# Editing a minibinder against ribosomal protein uL11

The target is large ribosomal subunit protein uL11 from Mycoplasmatota.

Target sequence: MAKKNVVRVAKLQFNAGQAKPGPALAGLGIVMPEFTRKFNDETKNRGDEPVPVKITVFKDKSFEFQLFTSPTSYKIKQAAKIESGSKKSKTEKVGKITFEQLREIAEYKLPDLNTESLDKAILTVYGTAMQMGVEVEGIEEFIQKQGGK

Starting binder: WNEYFIDFLLEAYIQDEEEFEEFLKNFVENYGKEYEEEFYEVYEELIEAKKEEQEALENEDSLEKIIKVFKKLAKLHKRLKELIKKALQ

A model of the two together, with the target as the first chain:
């Protein structure tokens, strides 16, 4: 097997369709136009969302990459803006989302999470919401049910 | 390195202890040698807090205890994120 040795693994992020040469790519020693073309082609159908990418660089300077869904914090920020839109929350720093919004985000992220359990995915997304200072309505009932399993 | 990206990294790695340990080793070596002790201290606290979370859920602990553990995890995630940002400057 002519499998090449991995010399570096890097995680980066670009908006969909908008990868471009820059310091982060230059530091990897790969053929930057090749990467940007492939990344932009593979993400052309994801609108303008941020797309995290894991890049594996081999000894011969070739590379492979894996795309991820948009970061959980991005999705939570979108949901919190939608919930607070009618309140004109320009001056309010604390966001709030419903449990249903949290669950929808968890379903979206499930492919990127190392779990098959939606319940565990929900807890992971809730942890991110707490980190951001975003409150989740109805989370206490969900957590109490988890303790009864 | 923006905040969404750091959040993604922590989200992906915390769910896979082996991958997380590998990431931390490489990150400290390349960017965070000055902060090595702090990184591993936060990592160990994070792993311990995840264990507390699992135990609280399995033991049917009170809602108050479960929320307390989630708050502890959120603080540790925030600490690690801040440390990553500091090491990159």
């Amino acid at each position: 097997m002519a499998k090449k040795n991995v010399v570096r693994v890097a995680k980066l992020q670009f908006n969909a369709g908008q990868a471009k040469p820059g310091p982060a790519l230059a530091g990897l020693g790969i053929v930057m136009p090749e990467f940007t073309r492939k990344f932009n082609d593979e993400t052309k159908n994801r609108g303008d969302e941020p797309v995290p990418v894991k890049i594996t660089v081999f000894k011969d300077k070739s590379f492979e990459f894996q795309l991820f869904t948009s970061p959980t914090s991005y999705k939570i920020k979108q949901a919190a803006k939608i919930e607070s839109g009618s309140k004109k929350s320009k001056t309010e720093k604390v966001g709030k989302i419903t449990f249903e919004q949290l669950r929808e985000i968890a379903e979206y992220k499930l492919p990127d999470l190392n779990t098959e359990s939606l319940d565990k995915a929900i807890l992971t997304v809730y942890g991110t919401a707490m980190q951001m200072g975003v409150e989740v309505e109805g989370i206490e009932e969900f957590i109490q049910k988890q303790g009864g399993k | 390195w923006n905040e969404y990206f750091i959040d993604f990294l922590l989200e992906a790695y915390i769910q896979d202890e082996e991958e997380f340990e590998e990431f931390l080793k490489n990150f400290v070596e390349n960017y965070g040698k000055e902060y090595e002790e702090e990184f591993y201290e936060v990592y160990e606290e994070l792993i311990e807090a995840k264990k507390e979370e699992q135990e609280a859920l399995e033991n049917e602990d009170s809602l108050e205890k479960i929320i307390k553990v989630f708050k502890k995890l959120a603080k540790l995630h925030k600490r690690l994120k801040e440390l990553i940002k500091k090491a990159l400057q």

Every structure and outcome here is a computed prediction, and none has been measured.

## Trial 1: Q15M and K78A

Problem: What happens when the binder trades two polar side chains for nonpolar ones?

Solution: Predicted binding is about the same, so the starting design remains the reference, the best design so far. Gln15 packs against target Leu113 and hydrogen-bonds with Asn114, whereas Met15 only grazes Thr124. Lys78 and Ala78 both just brush target Gln131. The contacts at position 15 may therefore be dispensable.

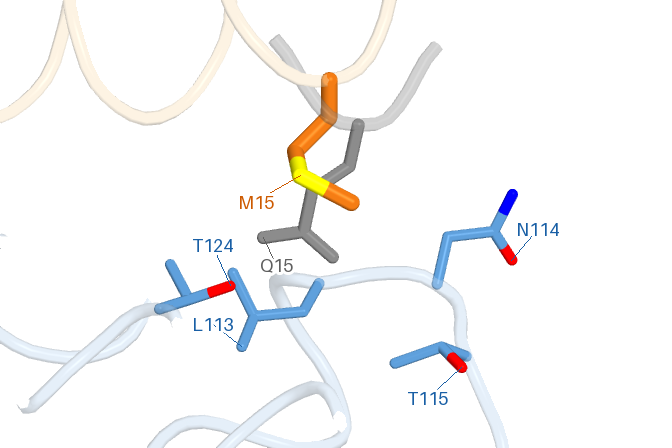
Q15M near target Leu113, Asn114 and Thr124, with the old side chain gray, the new one orange and target residues blue. Each close-up shows one of several predicted models, with close polar atoms joined by dashes; some don't hold up in repeat predictions, and the text doesn't count them.

## Trial 2: F5W and I66T

Problem: How does the binder fare with a larger ring in helix 1 and a polar residue in helix 4?

Solution: The pair is predicted to weaken binding and is dropped. In the reference, Phe5 lies against target Lys11, Leu12 and Gln13, and Ile66 against Ile143. The variant has no reliable pose, and either edit could be responsible.

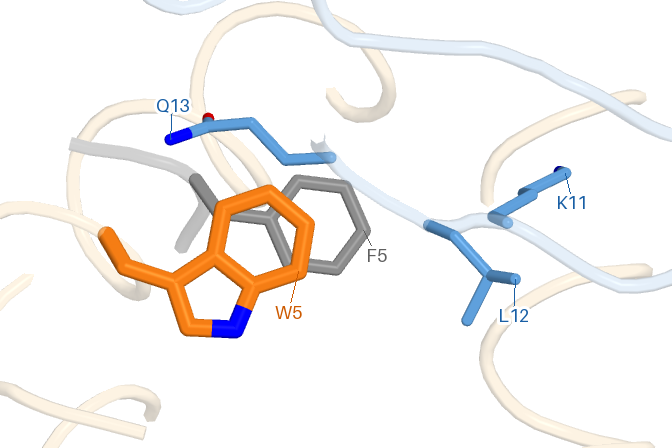
F5W beside target Lys11, Leu12 and Gln13.

## Trial 3: F8S

Problem: What does serine do in place of Phe8 in binder helix 1?

Solution: The predicted effect is negative, and the reference stands. Phe8 covers target Pro52, Phe68 and Pro71. No trustworthy pose emerges with serine, which is probably too small and polar for this hydrophobic patch.

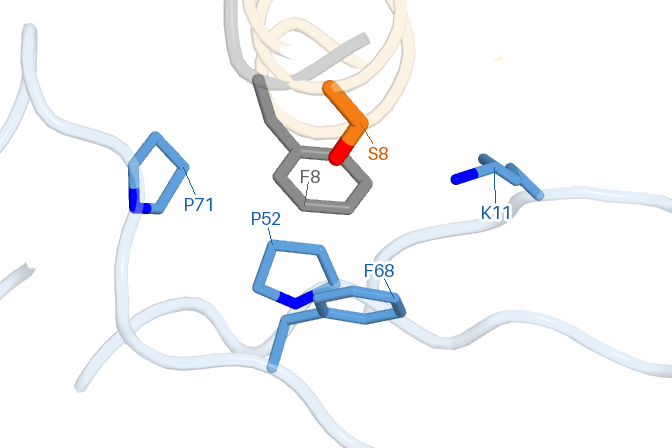
F8S overlaid on the reference pose, near target Pro52, Phe68 and Pro71.

## Trial 4: F5M

Problem: Can flexible methionine stand in for the binder's Phe5?

Solution: This variant is expected to be a weaker binder and is set aside. Its placement is uncertain, but the result suggests that hydrophobicity alone cannot replace a flat ring against target Lys11, Leu12 and Gln13.

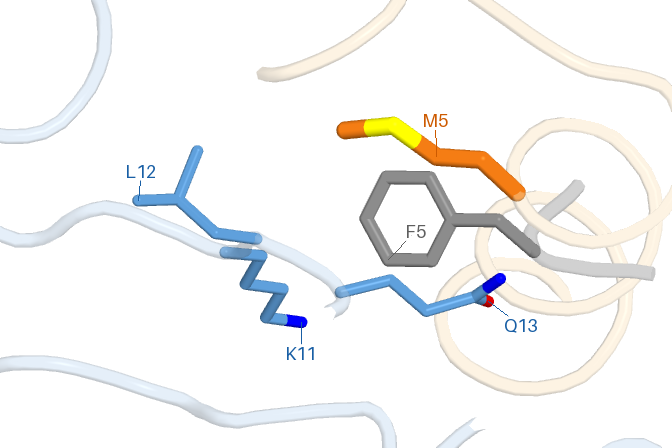
F5M beside target Lys11, Leu12 and Gln13.

## Trial 5: Y4A and Q15N

Problem: What follows from shortening two side chains in binder helix 1?

Solution: Binding is predicted to weaken, so neither edit is kept. Tyr4 rests on target Pro71, Ser73, Tyr74 and Lys77, and hydrogen-bonds to that lysine. Losing its ring is a plausible cause, but without a dependable pose or separate trials, Asn15 cannot be excluded.

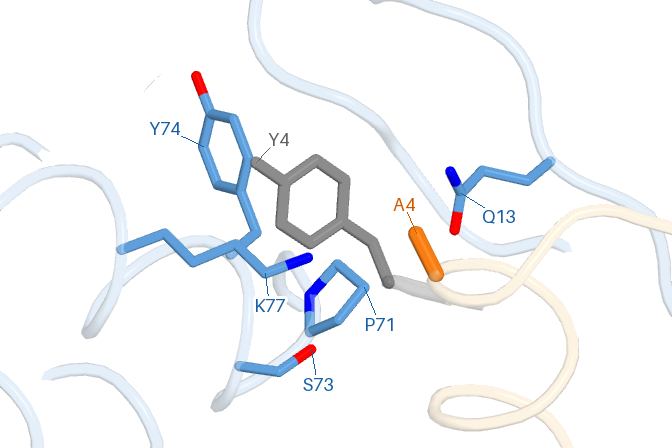
Y4A near target Pro71, Ser73, Tyr74 and Lys77.

## Trial 6: Q15A and E19I

Problem: How do nonpolar replacements in binder helices 1 and 2 affect the design?

Solution: The predicted effect is negative, and both are discarded. Glu19 forms salt bridges with target Lys11 and Lys54, which isoleucine cannot do, while Ala15 lacks glutamine's amide. The pose is unresolved, and the two losses cannot be separated.

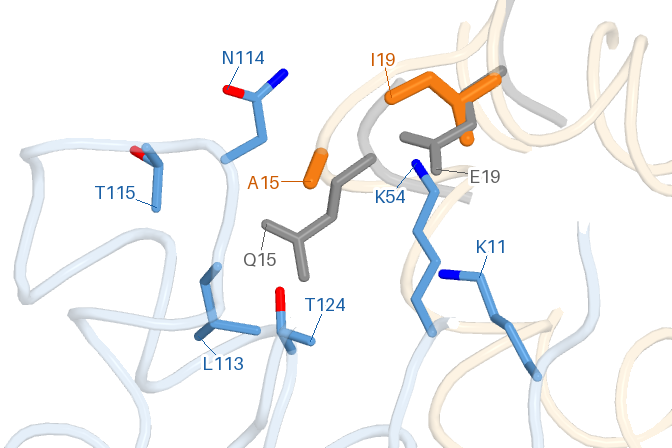
Q15A and E19I overlaid on the reference pose, near target Lys11, Lys54, Leu113 and Asn114.

## Trial 7: K78R

Problem: Does it matter which positive residue occupies position 78 in binder helix 4?

Solution: Arginine is predicted to strengthen binding, and this design becomes the reference. Where Lys78 hardly reached target Gln131, Arg78 packs against it and hydrogen-bonds to the Met130 backbone. Its longer reach and extra hydrogen-bond donors probably help. Binder Lys81 also gains a hydrogen bond to Gln131, and Glu11 meets target Thr124.

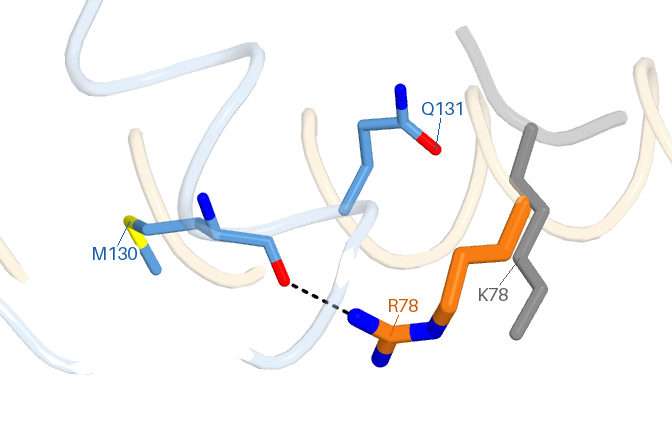
K78R beside target Met130 and Gln131.

## Trial 8: L63V

Problem: What does a shorter branched side chain do early in binder helix 4?

Solution: The predicted effect is positive, and Val63 joins the reference. It keeps leucine's contacts with target Ile143 and Gln144 and adds Glu140, perhaps because a compact residue lets the helices settle together. Elsewhere, binder Glu11 gains packing against Thr72, while Phe70 loses touch with Ile143.

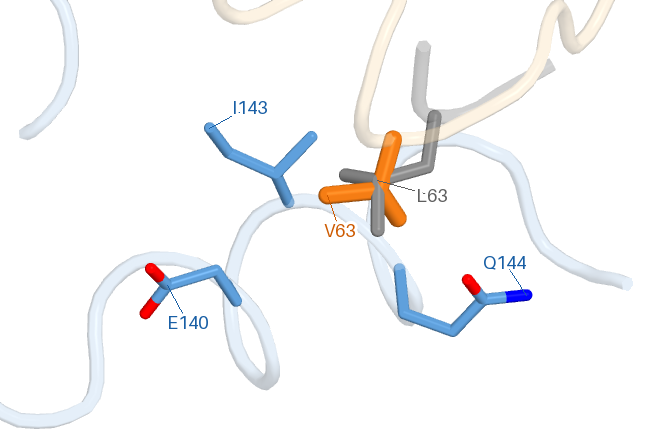
L63V against target Glu140, Ile143 and Gln144.

## Trial 9: F70Y

Problem: What comes of adding a hydroxyl to Phe70 in binder helix 4?

Solution: The variant is expected to be a stronger binder and is carried forward. Both rings pack against target Leu123 and Tyr126, so the local contacts do not explain the gain. Farther away, binder Gln15 gains a backbone hydrogen bond to Asn114, and Glu19 loses its salt bridge with Lys11.

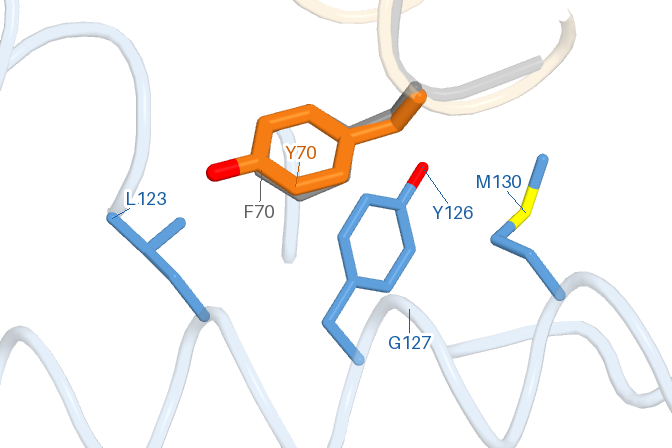
F70Y beside target Leu123 and Tyr126.

## Trial 10: D7A and F8Y

Problem: How does binder helix 1 respond to losing a carboxylate and gaining a hydroxyl next door?

Solution: The pair is predicted to weaken binding greatly and is dropped. Asp7 hydrogen-bonds to target Ser73 and Gln131, which an alanine side chain cannot do. Tyr8 might also push a polar group into the patch around target Phe68. With no credible pose, both explanations remain open.

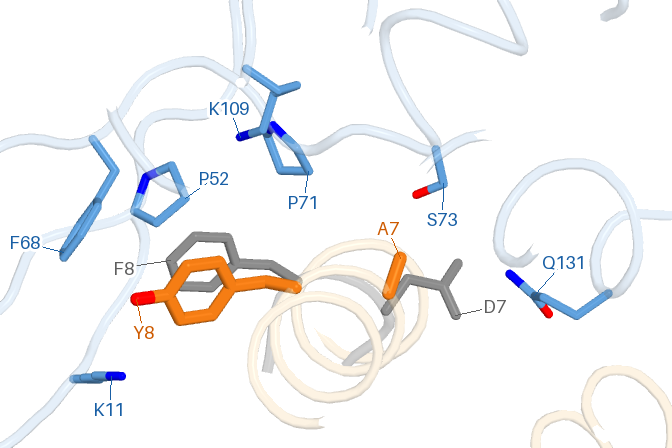
D7A and F8Y overlaid on the reference pose, near target Phe68, Pro71, Ser73 and Gln131.

## Trial 11: L9V

Problem: What happens when leucine becomes valine in binder helix 1?

Solution: The predicted effect is negative, so Leu9 stays. Leucine leans on target Lys11, while valine makes no lasting contact, probably because it is too short. Binder Glu11 also loses its packing on Thr72, although Gln15 gains a hydrogen bond to the Asn114 backbone.

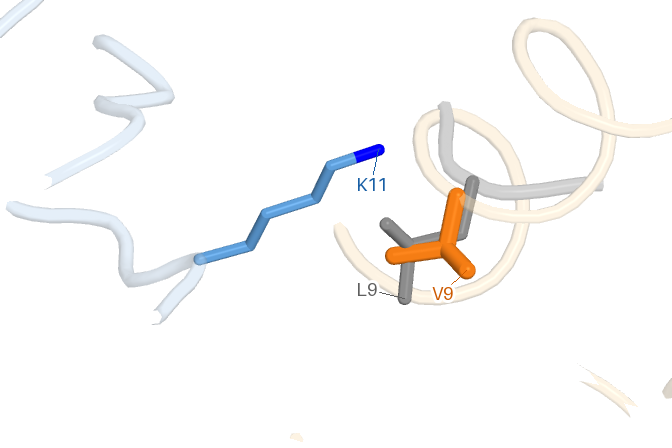
L9V beside target Lys11.

## Trial 12: Y70A

Problem: How does the binder fare with only a methyl group at position 70?

Solution: It is expected to be a much weaker binder, and Tyr70 is retained. The pose shifts, with Ala70 meeting target Thr124 and Gly127 instead of Leu123 and Tyr126. Binder Asn2 and Tyr4 lose their hydrogen bonds to Gln13 and Lys77, and Tyr4 finds Pro52 and Ser70. The ring at position 70 seems to hold the whole binder in register.

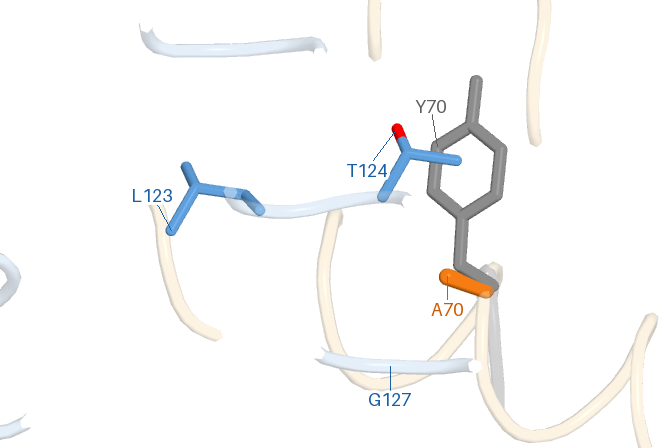
Y70A with the old binder overlaid on the new pose, near target Leu123, Thr124 and Gly127.

## Trial 13: F8W

Problem: What does a larger aromatic residue do at binder position 8?

Solution: The predicted effect is roughly neutral, leaving the reference unchanged. Trp8 keeps the contacts with target Pro52, Phe68 and Pro71 and adds Lys11, while binder Glu11 loses its packing on Thr72. The patch appears to have room for the bigger ring.

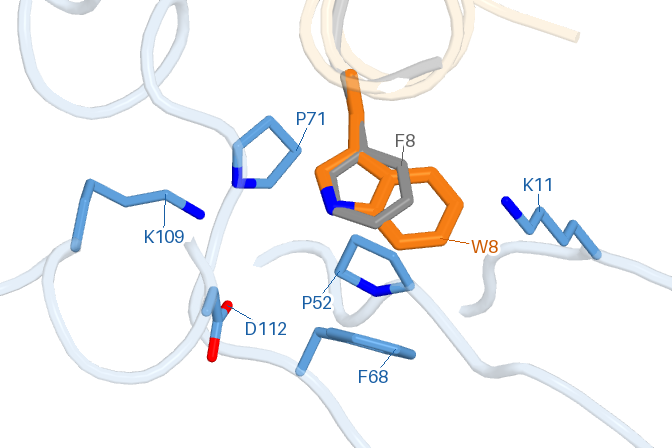
F8W against target Lys11, Pro52, Phe68 and Pro71.

## Trial 14: F8W and A12Y

Problem: What if Trp8 comes with a tyrosine one helical turn away?

Solution: Together they are predicted to strengthen binding, and both enter the reference. Ala12 has no stable target contact, but Tyr12 reaches Lys11 and Phe68, extending the aromatic surface beside Trp8. Since F8W alone changes little, Tyr12 likely supplies the gain, at least with Trp8 present. Binder Tyr13 gains packing and a hydrogen bond with Lys11, and Glu11 trades contacts with Thr72, Thr124 and Thr128 for a salt bridge with Lys109.

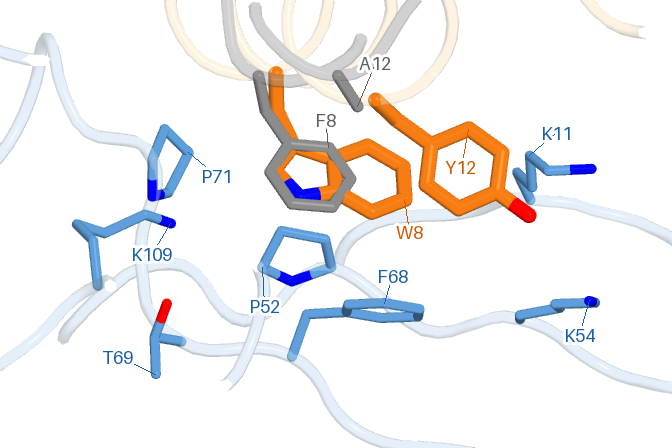
F8W and A12Y near target Lys11, Pro52, Phe68 and Pro71.

## Trial 15: D61E and K71R

Problem: What do two charge-preserving edits, in a binder loop and helix 4, achieve?

Solution: Predicted binding is essentially unchanged, and neither is adopted. Position 61 makes no consistent target contact with either residue, and Arg71 rests on target Met130 just as Lys71 does.

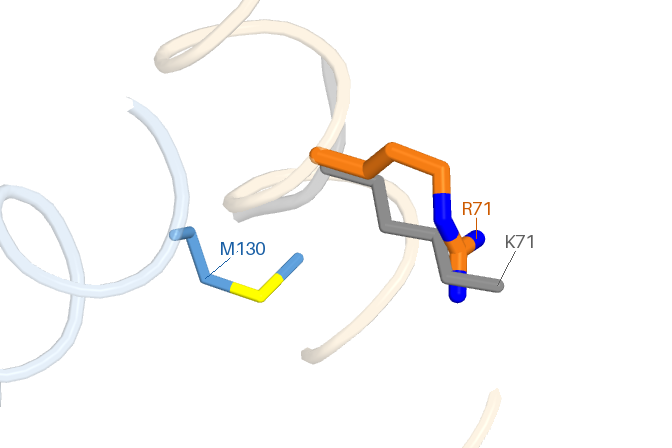
K71R beside target Met130.

## Trial 16: F5V

Problem: How does compact valine serve at binder position 5?

Solution: It is predicted to weaken binding, so Phe5 remains. Val5 touches target Gln13 but loses Lys11 and Leu12. Binder Asn2 also loses its hydrogen bond to Gln13, and Tyr4 its packing on Pro71 and Ser73. As with methionine, the missing ring is the likely cause.

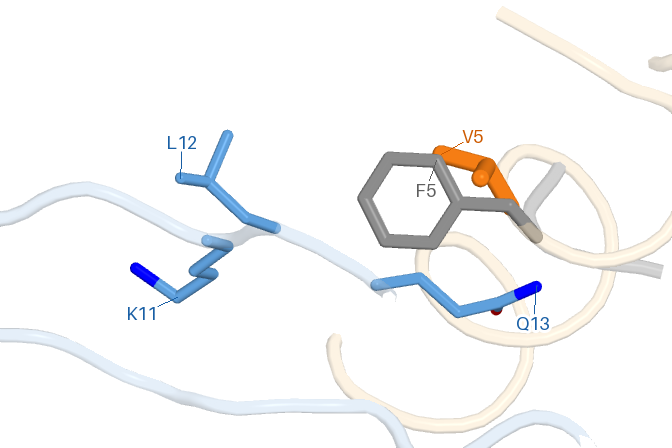
F5V beside target Lys11, Leu12 and Gln13.

## The final design

The best design comes from trial 14 and carries F8W, A12Y, L63V, F70Y and K78R. It is expected to be a much stronger binder than the start, and its interface is predicted with confidence.

Final binder: WNEYFIDWLLEYYIQDEEEFEEFLKNFVENYGKEYEEEFYEVYEELIEAKKEEQEALENEDSVEKIIKVYKKLAKLHRRLKELIKKALQ

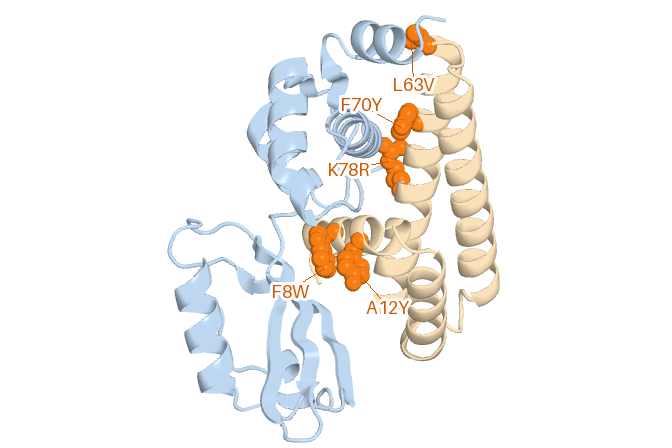
The final complex, with the target pale blue, the binder pale orange and side chains that differ from the start as orange spheres.

## What this target wants

On binder helix 1, the predictions favor broad hydrophobic coverage: Phe5 along target Lys11 to Gln13, phenylalanine or tryptophan at position 8 over Pro52, Phe68 and Pro71, and Leu9 against Lys11. Alongside Trp8, they favor Tyr12 reaching Lys11 and Phe68.

On helix 4, they favor compact Val63 near target Ile143, Tyr70 against Leu123 and Tyr126, and Arg78 reaching the backbone around Met130 and Gln131.

They argue against small residues at binder positions 8, 9 and 70, and against methionine or valine at position 5. Tyr4, Asp7, Glu19 and Ile66 also look worth keeping, though each is changed only in a pair, so its individual contribution is uncertain.